# Shaping a minibinder against a DUF2849 protein

An arginine juts from a helix of our target, the DUF2849 domain-containing protein of unclassified Candidatus Tokpelaia, and meets side chains from the first and third helices of a 73-residue minibinder. Every structure and binding outcome here comes from computation, and none has been measured.

Target: MPLKILTANRLIDGRPVWYCADGGWSEEFSDAAVADTPHACTLFELAARQAIASNKVVDATLINVESHNGSFVALRLRERIRANGPTTHRCAENQNIYGEYRVSL

Starting binder: SYLEILREFIKAMNKILDYAEENGISIEEFEKFFDETFSVFSSSSSDDVKEKLKKIMDYWFHEFERYLKEIEQ

That arginine is target R78. The site includes its helix, the following loop, the stretch from N9 to P16, and a patch around V58. All substitutions are in the binder, and each candidate is built on and compared with the best design so far.

## Candidate 1

Q: Binder I56, in helix 3, rests against target D13. Is I56E a predicted improvement or a regression in binding?

A: A large regression. No reliable bound arrangement emerges, so we can only infer that glutamate is repelled by target D13.

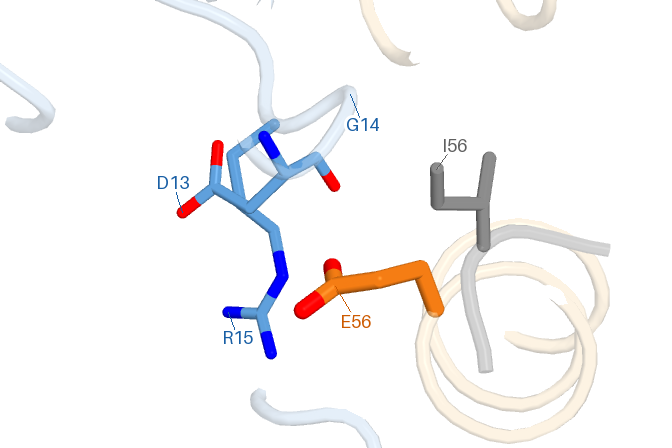
I56E laid onto the earlier pose near target D13, G14 and R15, with the old side chain gray, the new one orange and target residues blue. The close-ups each come from a single predicted structure, whose polar contacts are dashed; the description keeps to bonds found in a majority of the models.

## Candidate 2

Q: I56Y+E63Q+Y67W changes the same isoleucine, a glutamate paired with target R78, and a tyrosine against target L77. Is predicted binding stronger or weaker?

A: Weaker. Y56 hydrogen-bonds to the backbone of target L11 and I12, and W67 adds target I81, but Q63 loses the salt bridge. Extra bulk at 56 may contribute, though no substitution is isolated.

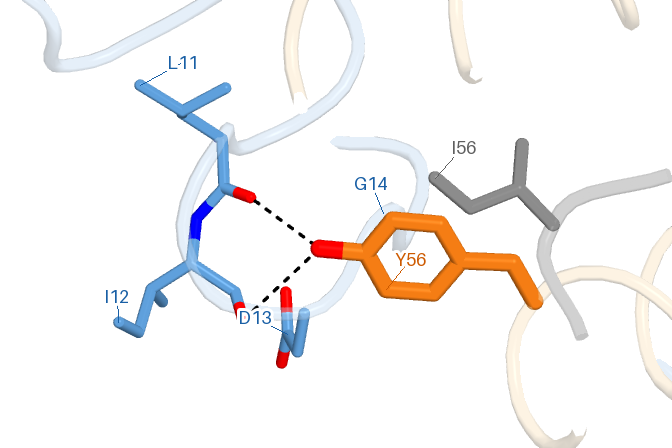
I56Y beside target L11, I12, D13 and G14.

## Candidate 3

Q: Binder L3 touches target L11 and N55, while binder R66 hydrogen-bonds to the backbone of target I81. How does L3Y+R66I affect modelled binding?

A: Hardly at all, and neither is kept. Y3 has the same partners, and I66 still touches target I81, suggesting that the lost hydrogen bond is dispensable.

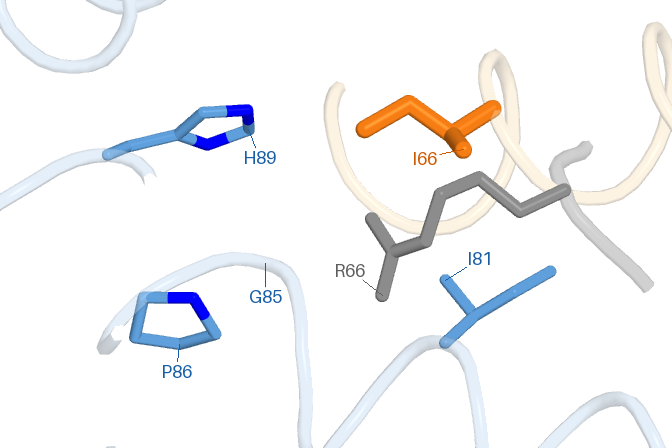
R66I with target I81, G85, P86 and H89.

## Candidate 4

Q: Binder H62, in helix 3, has no lasting target contact. Should we expect H62D to improve binding or set it back?

A: Improve it, and the substitution carries forward. D62 lies against target P86 and hydrogen-bonds to target T87, backbone included. Its carboxylate, a good hydrogen-bond acceptor, plausibly suits this loop.

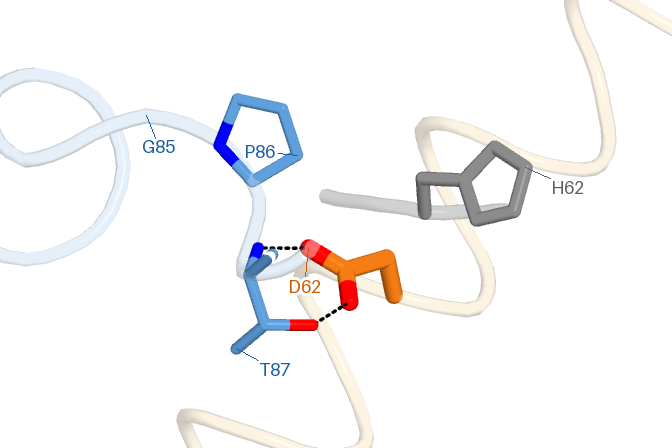
H62D beside target G85, P86 and T87.

## Candidate 5

Q: L3M+E63M+E70K replaces the leucine on target L11 and N55, the glutamate paired with target R78, and a glutamate on target L77 and I81. Stronger or weaker predicted binding?

A: Stronger, and all three are kept. M3 retains its partners, K70 grazes target N84, and M63 settles against target P16, I81 and R82. The binder shifts, and its D62 loses the bonds to target T87. Methionine's nonpolar packing at 63 may outweigh the salt bridge, but the credit belongs to the set.

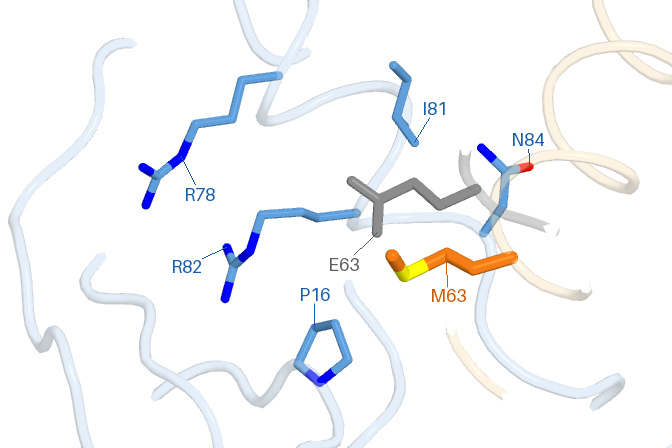
E63M among target P16, R78, I81, R82 and N84.

## Candidate 6

Q: Binder E51 has no regular partner, and I56 covers target D13 and G14. How is computed binding affected by E51V+I56N?

A: Negatively. V51 stays unengaged. N56 bonds to the backbone of target D13 and G14, but the pose moves and binder K52 and W60 lose their own bonds to that stretch. With glutamate and tyrosine also faring poorly, position 56 seems to prefer an aliphatic side chain.

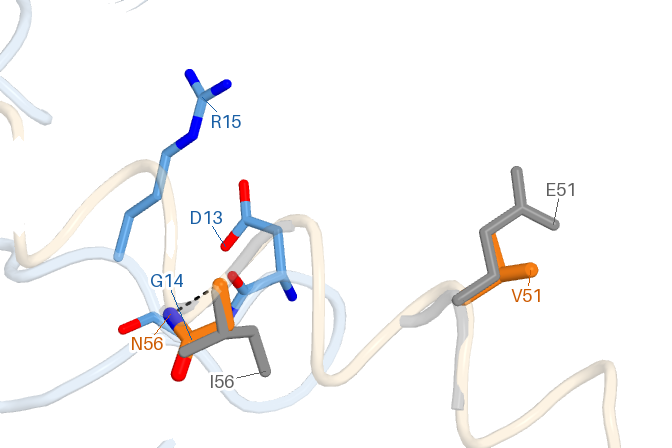
E51V+I56N with target D13, G14 and R15, the old binder laid onto the new pose.

## Candidate 7

Q: Binder L17 leans on target R78 and R82, D18 pairs with target R76 and R78, and F64 touches target I81. Is L17I+D18S+F64M a predicted improvement or a regression?

A: A large regression. M64 keeps its contact, but I17 loses target R82, and S18 offers only a hydrogen bond to target R78. Helix 1 probably holds the arginines less well.

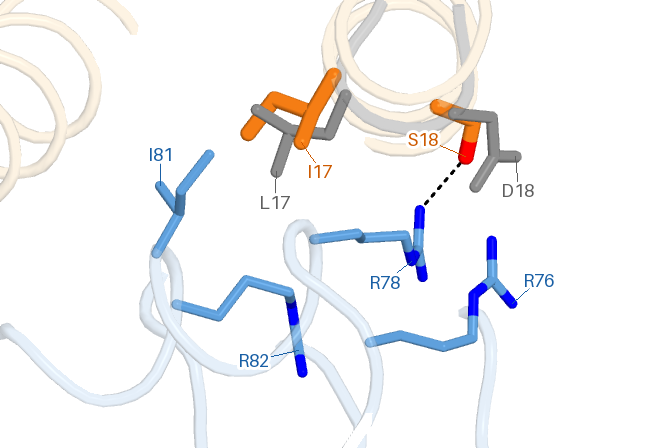
L17I+D18S facing target R76, R78, I81 and R82.

## Candidate 8

Q: Binder D62 now lacks a stable contact, while Y67 lies across target L77, R80, I81 and N84. Is D62G+Y67F expected to bind more strongly or more weakly?

A: Neither; it is about equal and is not adopted. G62 is unengaged and F67 loses only target N84, so the ring seems to matter more than its hydroxyl.

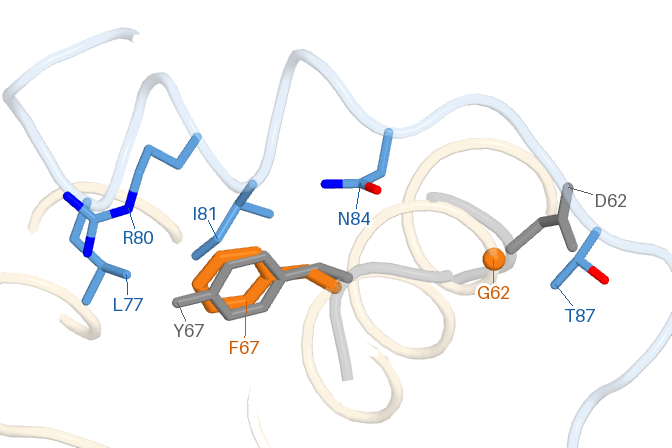
D62G+Y67F with target L77, R80, I81, N84 and T87, the old binder laid onto the new pose.

## Candidate 9

Q: Binder K11 touches target V58. Binder E21 forms a salt bridge with target R76 and bonds to the backbone of target L77 and R78. How does K11E+E21M affect predicted binding?

A: Negatively. M21 contacts target L77, R78 and I81 without those polar bonds, and E11 brings negative charge close to target D59. Either could explain the decline.

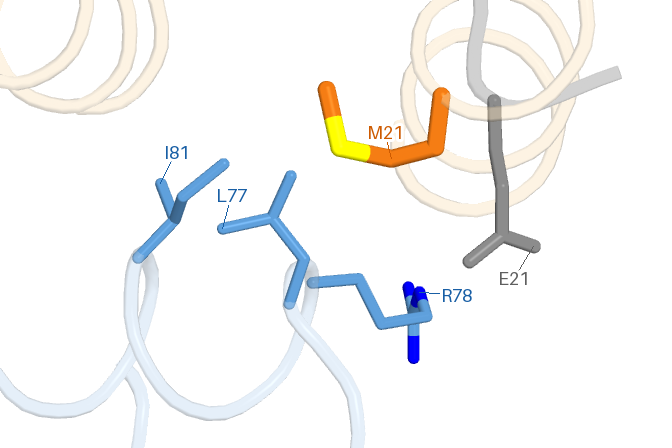
E21M near target L77, R78 and I81, the old binder laid onto the new pose.

## Candidate 10

Q: Binder R7 hydrogen-bonds to target N55 and touches target V58, while D18 bridges target R76 and R78. Is R7P+D18N a step forward or back in modelled binding?

A: Neither; it performs on par and is set aside. P7 meets target L11 and V58, and N18 hydrogen-bonds to both arginines. Reaching both may matter more than carrying a charge.

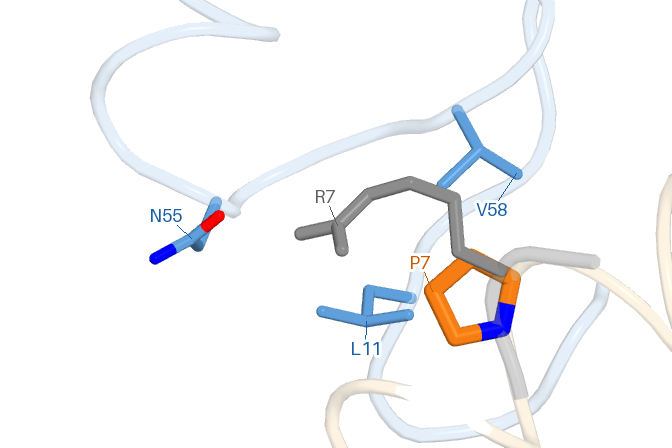
R7P near target L11, N55 and V58.

## Candidate 11

Q: D62E+E65H changes two helix 3 residues with no persistent target contact. Stronger or weaker predicted binding?

A: Stronger, and both carry forward. E62 reaches target P86, binder Y59 gains target G85, and H65 remains unengaged. The longer acid may reach the loop more easily, though its effect cannot be separated from that of H65.

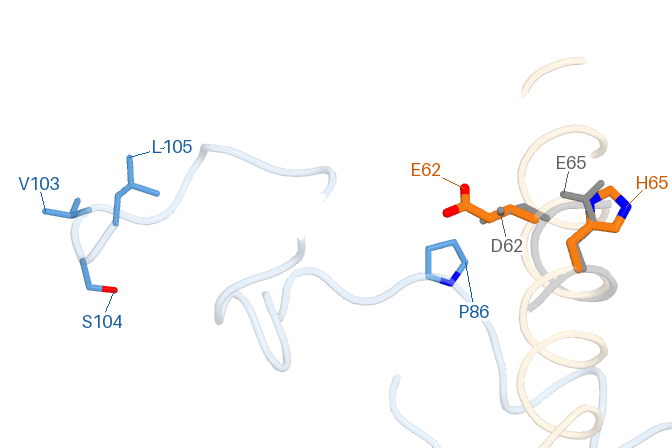
D62E+E65H with target P86, V103, S104 and L105.

## Candidate 12

Q: Neither binder E31, in helix 2, nor D58, in helix 3, holds onto the target. How is computed binding affected by E31R+D58N?

A: It isn't, really, and the pair is dropped. Neither new side chain engages the target, which probably explains why.

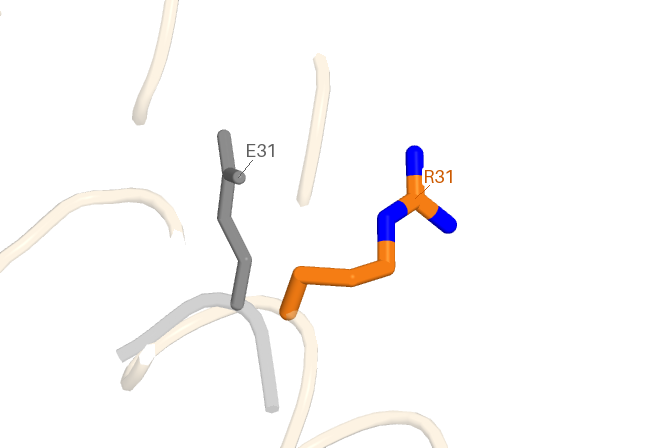
E31R, with no target residue near enough to draw.

## Candidate 13

Q: Binder D58 and F61 lack regular partners, while Y67 spans target L77, R80, I81 and N84. Is D58N+F61Y+Y67F a predicted improvement or a regression?

A: A regression. N58 and Y61 both reach target Y101, and F67 keeps its neighbours, but binder N14 loses its bond to target R82. The other two substitutions appear in neutral candidates, so suspicion falls on F61Y, without proof.

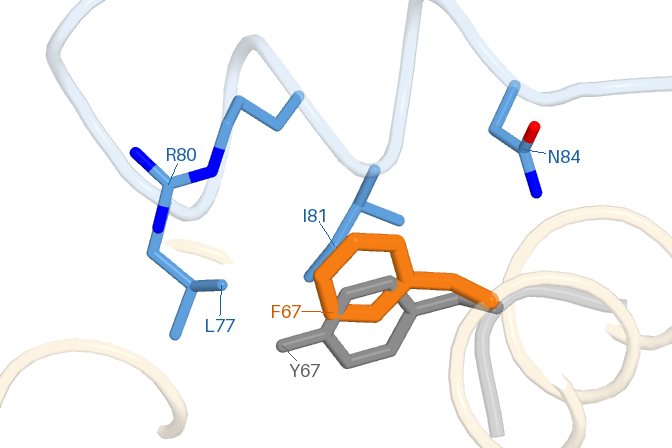
Y67F against target L77, R80, I81 and N84, the old binder laid onto the new pose.

## Candidate 14

Q: In helix 1, binder L6 brushes target L11, R7 bonds to target N55, and L17 sits against target R78, I81 and R82. Is modelled binding stronger or weaker with L6A+R7L+L17A?

A: Much weaker. A6 still brushes its partner, L7 loses the hydrogen bond, A17 scarcely reaches target R78, and the binder shifts. Since candidate 10 tolerates losing that bond, lost packing at 17 is the likelier cause.

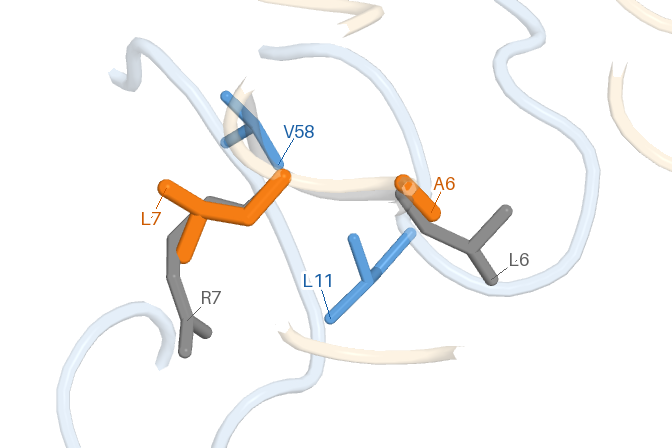
L6A+R7L near target L11 and V58, the old binder laid onto the new pose.

## Candidate 15

Q: Binder K54 has no settled contact, and W60 hydrogen-bonds to the backbone of target G14. How does K54R+W60H affect expected binding?

A: Negatively. R54 stays free and H60 keeps the bond, yet the pose changes, costing binder N14 its contacts with target R78 and R82. Tryptophan's larger ring may help seat the helices.

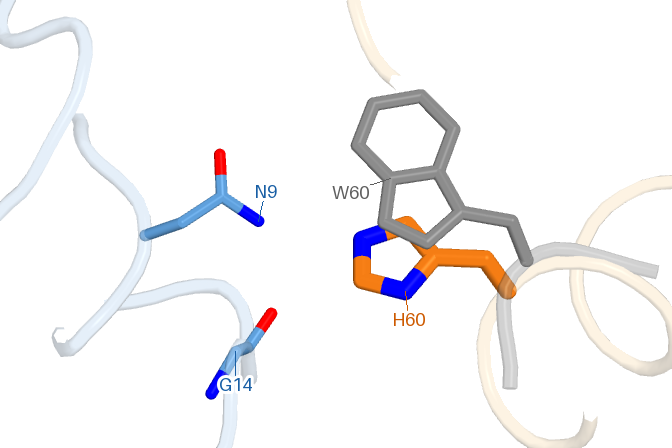
W60H beside target N9 and G14.

## Candidate 16

Q: Binder E62 rests on target P86. Is E62F an improvement or a regression in predicted binding?

A: A regression, although F62 touches target G85, P86, Y98 and Y101. Binder R66 loses target P86 and its bond to the backbone of target N84, so the ring may displace a useful neighbour.

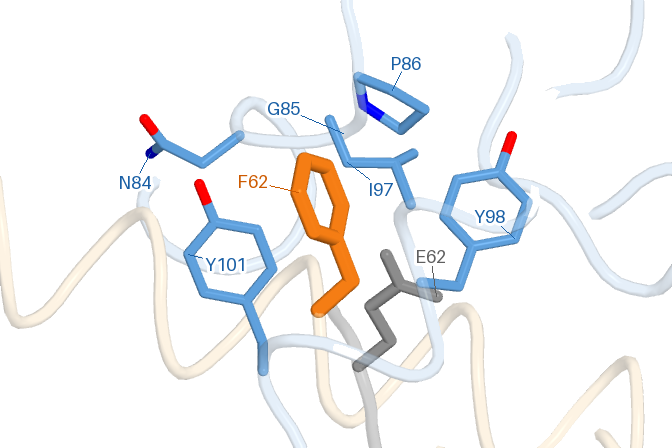
E62F among target N84, G85, P86, I97, Y98 and Y101.

## What this target wants

The best design overall is L3M+H62E+E63M+E65H+E70K. It is predicted to bind far better than the start, with a confidently modelled interface.

Final binder: SYMEILREFIKAMNKILDYAEENGISIEEFEKFFDETFSVFSSSSSDDVKEKLKKIMDYWFEMFHRYLKKIEQ

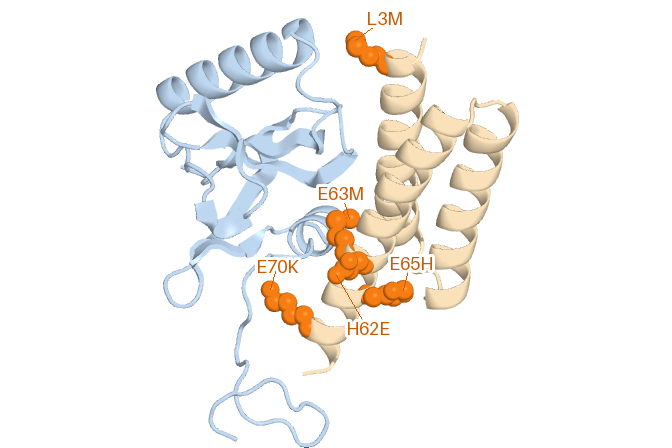
The final complex, with the target pale blue, the binder pale orange and side chains that differ from the start as orange spheres.

On binder helix 1, the predictions favor leucine at 17 against target R78, I81 and R82, with hydrogen-bond acceptors around it for the target's arginines: N14, aspartate or asparagine at 18, and glutamate at 21. Binder M3 and I10 supply nonpolar contact around target L11.

On helix 3, they favor isoleucine at 56 and tryptophan at 60 beside target G14, aromatic rings at 59 and 67, and methionine at 63 between target P16 and I81. An acid suits position 62 near target P86, although glycine is tolerated in one pairing.

They disfavor polar replacements at 56, phenylalanine at 62 and, less certainly, a trimmed or beta-branched side chain at 17 or an acid at 11 near target D59. Much of this rests on grouped substitutions, and added contacts alone do not ensure better predicted binding.